The surface that the binder covers on this Roseibium Rad52, a DNA repair protein, is formed by strands lying beside a helix, with loops at the rim. It mixes aliphatic and aromatic side chains with charged ones, most of them acidic.

The target sequence, which may be one domain of the protein: MTFTSEQTAKLQKKLDPSNVARRKKAGQTLSYVEGWYCEATANEIFGFDGWTTEVVALAENTQPTQNHNGNWVVSFRCTVRITAGGCVRDGVGFGSGASKDIHDAYELAIKEAQTDAEKRALKTFGNRFGLALYDKTHANVGIDEPEQHSASDAPAEPPPPNWAQERDDLTRMVQKCQRLDDLADLWRTERLQRFVKHAPQEFSSPVIQIKERQKSAIQQLENAA

The starting design, a minibinder of 63 residues: MIITFRVSKRHSTDQIIAAFIRQLLKYYKSQGDPNLPKLIEELEKSLKKFEPKYGDDDVEVIS

Predicted structure:
Amino acid sequence: MTFTSEQTAKLQKKLDPSNVARRKKAGQTLSYVEGWYCEATANEIFGFDGWTTEVVALAENTQPTQNHNGNWVVSFRCTVRITAGGCVRDGVGFGSGASKDIHDAYELAIKEAQTDAEKRALKTFGNRFGLALYDKTHANVGIDEPEQHSASDAPAEPPPPNWAQERDDLTRMVQKCQRLDDLADLWRTERLQRFVKHAPQEFSSPVIQIKERQKSAIQQLENAA
Amino acid sequence: MIITFRVSKRHSTDQIIAAFIRQLLKYYKSQGDPNLPKLIEELEKSLKKFEPKYGDDDVEVIS
Repeated sequence: MTFTSEQTAKLQKKLDPSNVARRKKAGQTLSYVEGWYCEATANEIFGFDGWTTEVVALAENTQPTQNHNGNWVVSFRCTVRITAGGCVRDGVGFGSGASKDIHDAYELAIKEAQTDAEKRALKTFGNRFGLALYDKTHANVGIDEPEQHSASDAPAEPPPPNWAQERDDLTRMVQKCQRLDDLADLWRTERLQRFVKHAPQEFSSPVIQIKERQKSAIQQLENAA
Repeated sequence: MIITFRVSKRHSTDQIIAAFIRQLLKYYKSQGDPNLPKLIEELEKSLKKFEPKYGDDDVEVIS
């Protein structure tokens, strides 16, 4: 037998953005869900006694070696089997560890591989376990709309702009301009023009002052050539 | 050389690590590789941290 209608509905819900974590790797920001969230979500959807997780294989990818710092470096792959709703899903995960104590390196690597494998197995059940993050449009990241009756026609008010954040962003962009042409182009953008026209003076004035300072600095460099 | 293990579901993390280190010791000692004595020594030290009441477990080498 398979999942109940209630469980299926929970599996079909969108991934709440508040449960998406981020980290940098190789100059890119990677989005992911954390292991504790995946386990908590599995308990919510399947029930505390409605699913199992098993380590069915653990493999060392490379023979341990010491790096130039004296740390033992180890790498593992783990296969985890999840059983829920009469379905069996396997995931293969990877983990690594480095430590002067080889035991600690193994513990780090094995725990990481187990957690990664579990997340990959759970991901096959739906968006809430992180599957939604592979769709680059993130169409299934969000909060599901509750059913509504049409008794209310009140328009939604947009949130007010975060003028402090816009000030900070535009300041950074202005300070990156190295040529008068670049600065002039930036100032012509719709974003800059909206900000200057609509932001309260306490936010717009500092950006205008920084623009004039940057302009003068660039002119001095060009005059010295 | 890569070593694969089969791990039974009911073991704690410490049991899994201890069983894994025991299997690795058997494997590496059998290789006769002169570059392994330091690795073997470290694995033996690590196993003593987890010299628990847990005997040989259901963990088995799959090669």

All structures and binding outcomes here are computed predictions, and none has been measured in the laboratory. Each trial applies a few swaps to the reference, meaning the best design so far. The first reference is the starting design, which has no reliably predicted placement on the target.

Trial 1 makes L36K, L39I and S46R, and is predicted to weaken binding. All three lie in the binder's second helix, which gains two long, positive side chains and a beta-branched one. Neither version docks reliably, so no contact can be blamed, and the swaps are dropped.

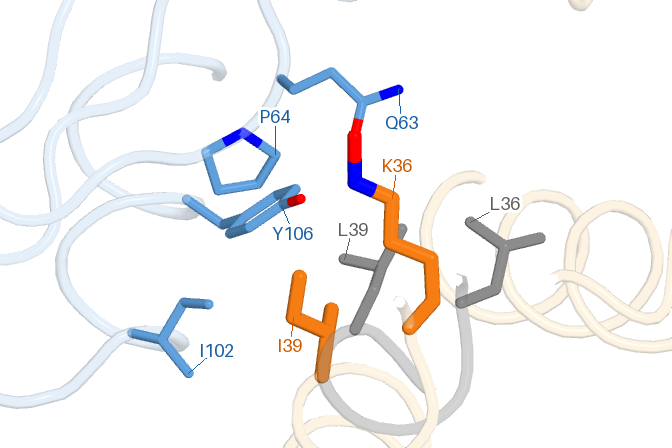
L39I and L36K near target Gln63, Pro64, Ile102 and Tyr106, with the old binder overlaid on the new pose, old side chains gray, new ones orange and target residues blue. These views use one predicted model apiece and draw its polar contacts as dashes; some don't hold up in repeat predictions, and the text doesn't count them.

Trial 2 pairs V7A with F20Y and leaves predicted binding about the same. One swap trims a binder loop residue, and the other adds a hydroxyl to a ring in the first helix. The binder's placement remains uncertain, and the reference stays.

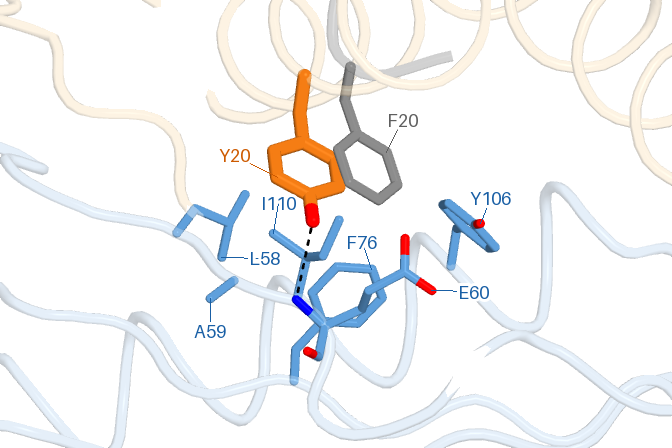
F20Y with target Leu58, Ala59, Glu60, Phe76 and Tyr106.

In trial 3, F20H and L36Q make little difference to expected affinity. This variant does take up a defined position. Binder His20, in the first helix, hydrogen-bonds to target Glu60 and rests against target Phe76 and Tyr106, as suits a ring that is both polar and aromatic. Binder Gln36, in the second helix, just grazes target Gln63. Plausible contacts need not mean a better design, and neither swap is kept.

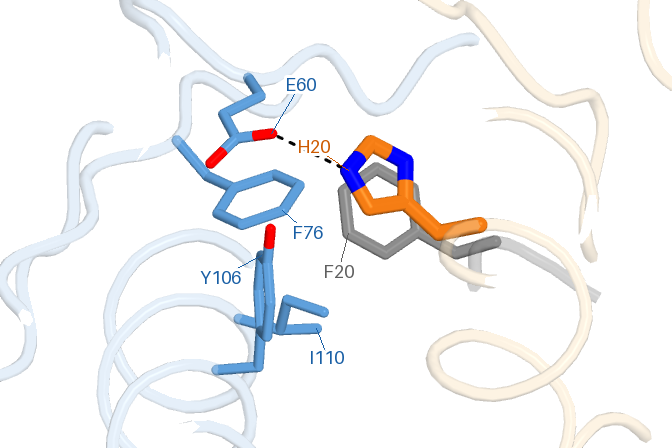
F20H with target Glu60, Phe76, Tyr106 and Ile110.

Trial 4, with V7I, I16L and Y28Q, gives a poorer predicted binder. The loop residue grows by a carbon, while in the first helix one side chain changes its branching and another trades a ring for an amide. With no dependable placement before or after, contacts cannot explain the loss.

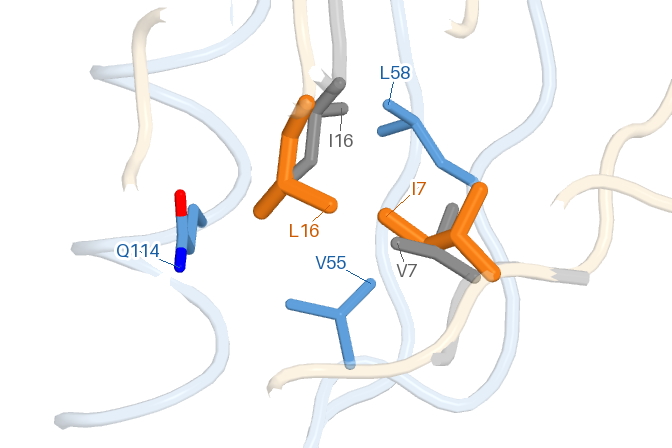
V7I and I16L with target Val55, Leu58 and Gln114.

Trial 5 introduces E42I and K49M, and predicted binding is essentially unchanged. Two charged residues of the binder's second helix become hydrophobic, but the added nonpolar surface does not settle the binder on the target.

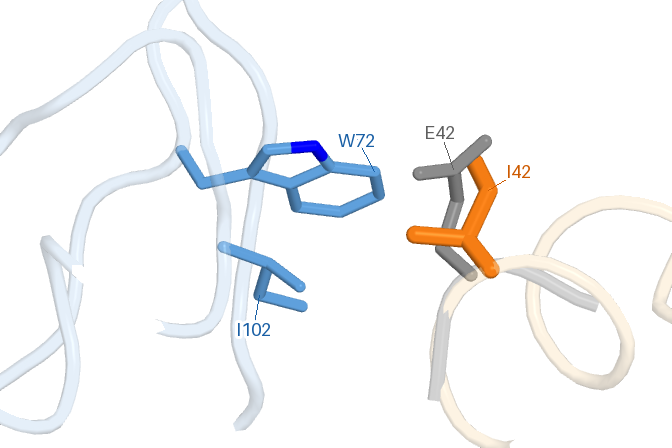
E42I near target Trp72 and Ile102, with the old binder overlaid on the new pose.

The swaps of trial 6, K38Y and L43Q, are expected to reduce affinity. The second helix exchanges a positive charge for an aromatic ring and a leucine for a polar amide. The docking is again too uncertain to supply a reason, and the starting design remains the reference.

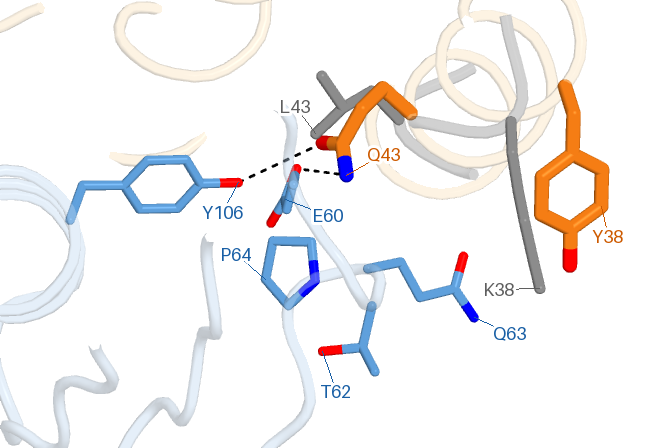
L43Q and K38Y near target Glu60, Gln63, Pro64 and Tyr106, with the old binder overlaid on the new pose.

Trial 7 combines V7A with T13V and is predicted to strengthen binding. The previously unplaced binder now has a defined seat: its Val13, in the first helix, lies against target Lys111, and its loop residue Ala7 brushes target Val55. Valine has threonine's shape with a methyl in place of the hydroxyl, which may suit the hydrocarbon stem of the lysine. T13V is not tested alone, however, so the credit belongs to the pair. This design becomes the reference.

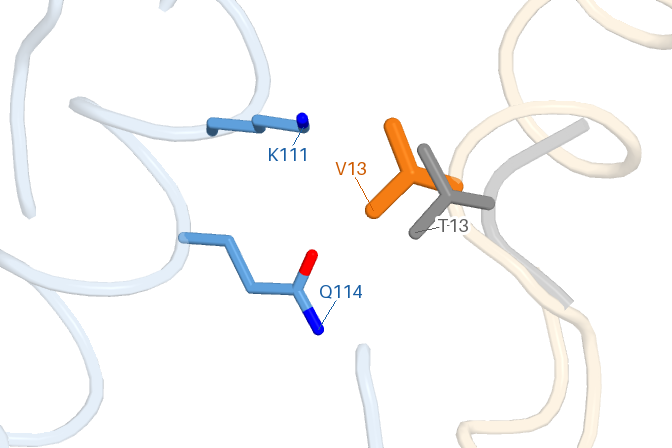
T13V with target Lys111 and Gln114.

Trial 8, K9E with L24Y, yields a poorer predicted binder. In the reference, binder Lys9 reaches from a loop to target Thr53, and binder Leu24, in the first helix, sits against target Glu60 and Tyr106. The variant loses its reliable placement. A new negative charge may be unwelcome on this acidic surface, or the tyrosine ring may be too bulky for the leucine's space.

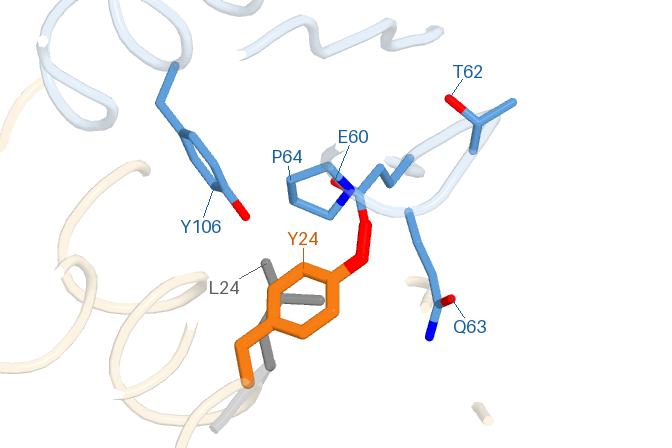
L24Y with target Glu60, Gln63, Pro64 and Tyr106.

In trial 9, R6Y, F20Y and L43F are predicted to weaken binding greatly. Each alters an existing contact. Binder Arg6, in a loop, forms a salt bridge with target Glu54; binder Phe20 nestles among target Leu58, Ala59, Glu60 and Phe76; and binder Leu43 meets target Ile102 and Tyr106. Removing the charge while enlarging a packed side chain in each helix plausibly spoils the fit, but the variant has no trustworthy docking and the three effects cannot be separated.

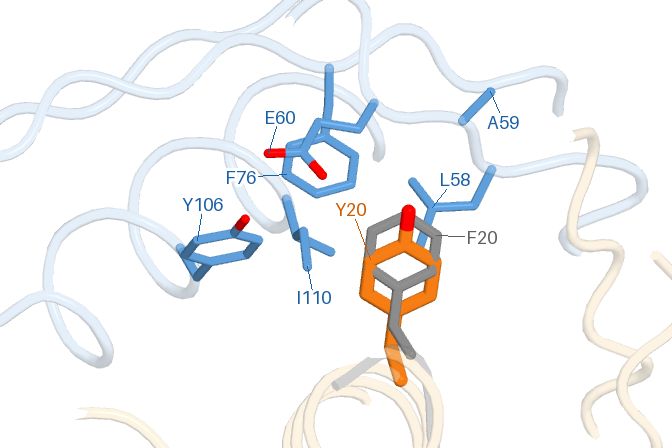
F20Y among target Leu58, Ala59, Glu60, Phe76, Tyr106 and Ile110.

Trial 10 makes A7R and K38F, which together are expected to reduce affinity. Beforehand, binder Ala7 only skims target Val55, and binder Lys38, in the second helix, leans on target Trp72. Afterward the placement is uncertain. A long, charged arginine may fit poorly beside the target strand, although either swap could be responsible.

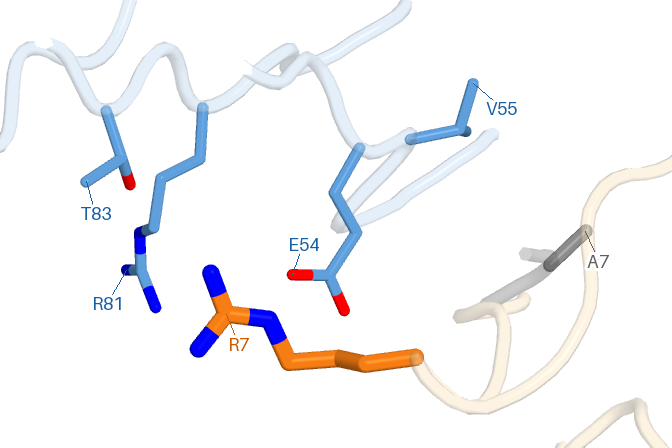
A7R near target Glu54, Val55, Arg81 and Thr83, with the variant overlaid on the earlier pose.

With L24H and F50E, trial 11 is a poorer predicted binder. It gives up binder Leu24, against target Glu60 and Tyr106, and binder Phe50, whose ring meets target His103 from the second helix. No dependable contacts replace them. Losing two hydrophobic side chains is a likely cost, and the new glutamate may also be repelled by the acidic residues around target His103.

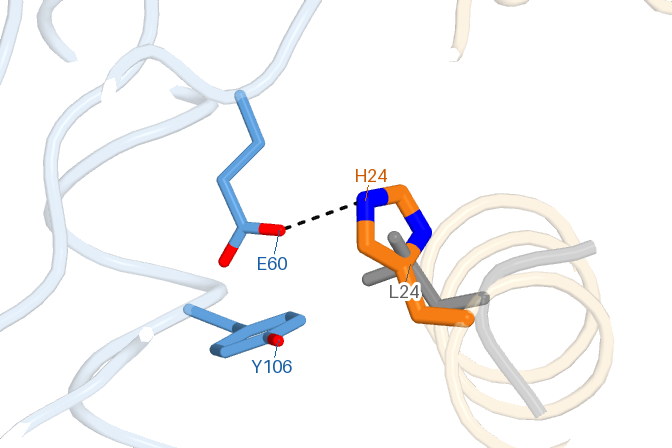
L24H with target Glu60 and Tyr106.

Trial 12 brings K38Y and L39Y, and is expected to reduce affinity sharply. In the reference, both of these second-helix neighbors touch target Trp72, and binder Leu39 also fits against target Pro64. Two adjacent tyrosines may be more than this patch can accommodate, though the variant is too poorly placed to show a clash.

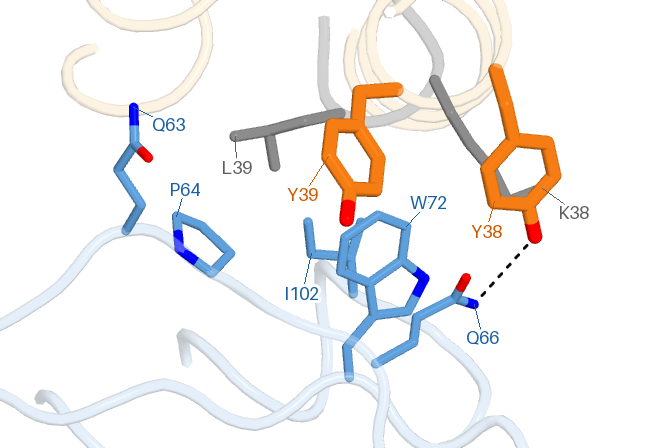
L39Y and K38Y with target Gln63, Pro64, Gln66 and Trp72.

In trial 13, I3L and L24F are predicted to weaken binding. Binder Ile3, in the first strand, lightly touches target Leu58 and Ala59, and leucine is generally less suited to strands. Binder position 24 again receives a ring where leucine lay against target Glu60 and Tyr106, and again the defined placement disappears. Tyrosine, histidine and phenylalanine have now each accompanied a loss, which suggests that rings fit badly here, although each came with another swap. The reference is still the design from trial 7.

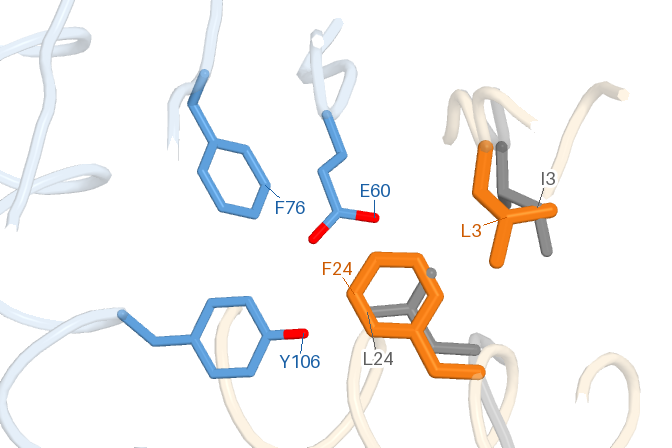
L24F and I3L with target Glu60, Phe76 and Tyr106.

Trial 14 makes L24Q and K49R, and is predicted to strengthen binding greatly. Where leucine offered only packing, binder Gln24 hydrogen-bonds to both target Glu60 and Tyr106 while still resting on the tyrosine. A slim, flexible amide can probably reach these polar groups in a way that rigid rings cannot. In the second helix, binder Arg49 keeps the lysine's salt bridge to target Asp101 and its contact with target His103. Elsewhere, binder Met1 comes to lie against target Glu60. The new hydrogen bonds are an attractive explanation, but the swaps are tested together, and both pass into the reference.

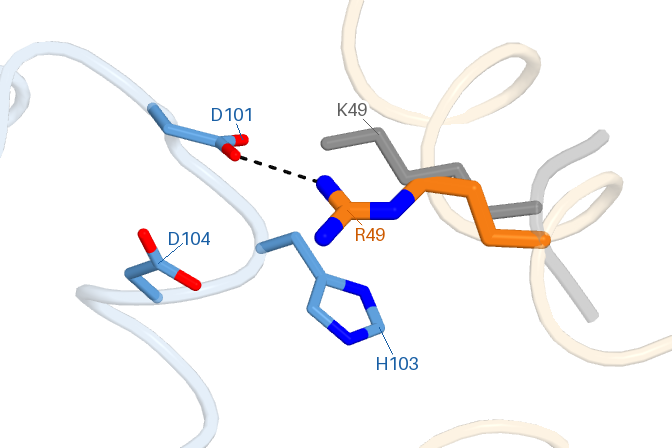
K49R with target Asp101, His103 and Asp104.

Trial 15, carrying I3V, K38F and K53E, is a better predicted binder. Binder Val3 retains the backbone hydrogen bond that isoleucine makes with target Leu58 in the reference. Binder Phe38 meets target Trp72 as the lysine did, and loop position 53 has no lasting target contact with either charge. Valine suits a strand and phenylalanine suits a tryptophan neighbor, but the unchanged contacts do not explain the gain. K38F was also part of the loss in trial 10, so a swap should not be judged from a single combination. All three are carried forward.

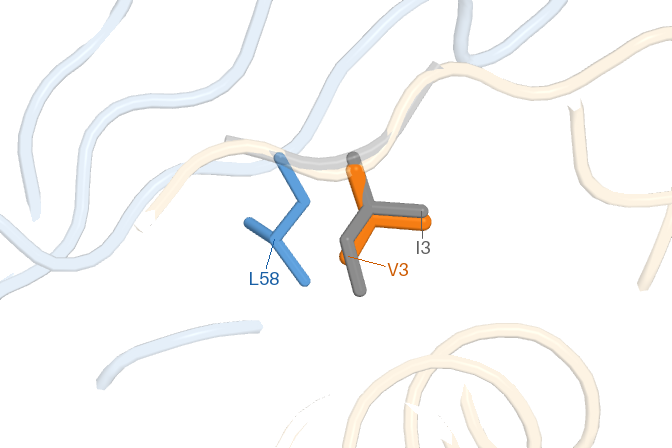
I3V with target Leu58.

In trial 16, D14K and I17A are expected to enhance affinity. Both are in the first helix. Binder Asp14 held a negative charge close to target Glu107, whereas Lys14 makes only glancing contact with it, so relief of repulsion is a likelier benefit than a firm ion pair. Binder Ala17 gives up most of the isoleucine's contact with target Ile110. Meanwhile binder Val13 gains contact with that same residue, binder Phe20 settles against target Glu60, and binder Arg10 forms a salt bridge with target Glu118. The helix may be seating differently, though neither swap can be credited alone. Both are kept.

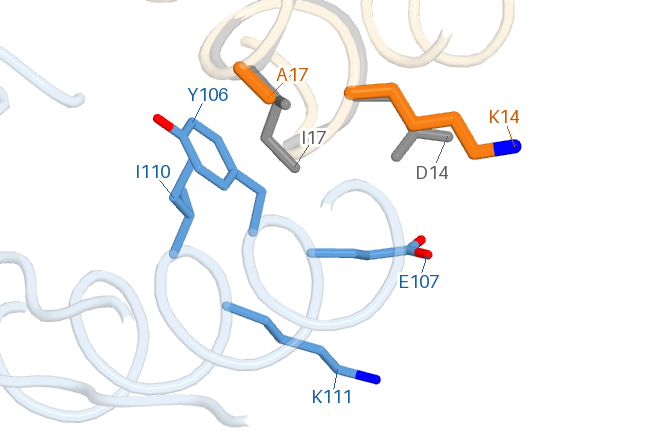
I17A and D14K with target Tyr106, Glu107, Ile110 and Lys111.

The design from trial 16 is the best overall. It carries I3V, V7A, T13V, D14K, I17A, L24Q, K38F, K49R and K53E, and is a far better predicted binder than the start, with a confidently modelled interface.

Its sequence: MIVTFRASKRHSVKQIAAAFIRQQLKYYKSQGDPNLPFLIEELEKSLKRFEPEYGDDDVEVIS

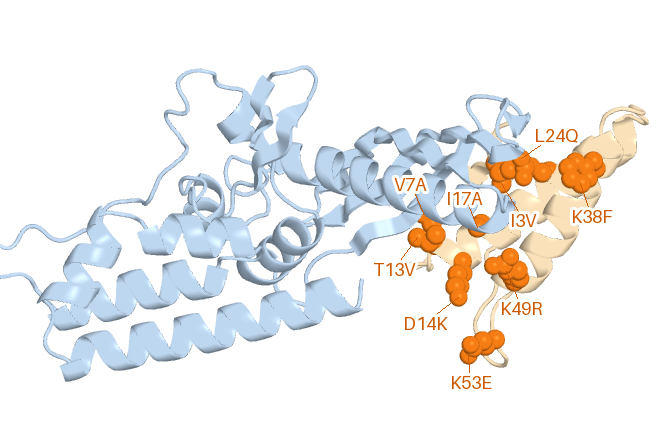
The whole final complex, with the target pale blue, the binder pale orange and the side chains that differ from the start as orange spheres.

Against this target, the predictions favor a binder that pairs a strand with the target's strand and covers the neighboring surface with two helices. Binder Met1, Val3 and Phe5 make backbone hydrogen bonds to target Glu60, Leu58 and Val56, while the hydrophobic side chains of binder Ile2 and Phe5 lie along that strand. In the following binder loop, a small residue suits position 7, and Arg10 supplies a positive partner for target Glu39 and Glu118.

In the first helix, the favored design has hydrophobic residues at 13, 16, 20 and 21, covering target Val55, Leu58, Phe76, Tyr106, Ile110 and Lys111, together with lysine at 14 and alanine at 17. Binder Gln24 provides a flexible amide for target Glu60 and Tyr106, and binder Tyr28 also hydrogen-bonds to that glutamate. In the second helix, binder Phe38, Leu39 and Glu42 gather at target Trp72, Leu43 covers target Ile102 and Tyr106, Ser46 hydrogen-bonds to target His103 with the binder's Phe50 ring alongside, and Arg49 pairs with target Asp101 and Asp104.

The cautions are inferences from grouped swaps. The predictions lean against rings at binder position 24, aromatic replacements for the leucines at 39 and 43, a long charged residue at 7, and negative charges at 9, 14 or 50, near this largely acidic surface.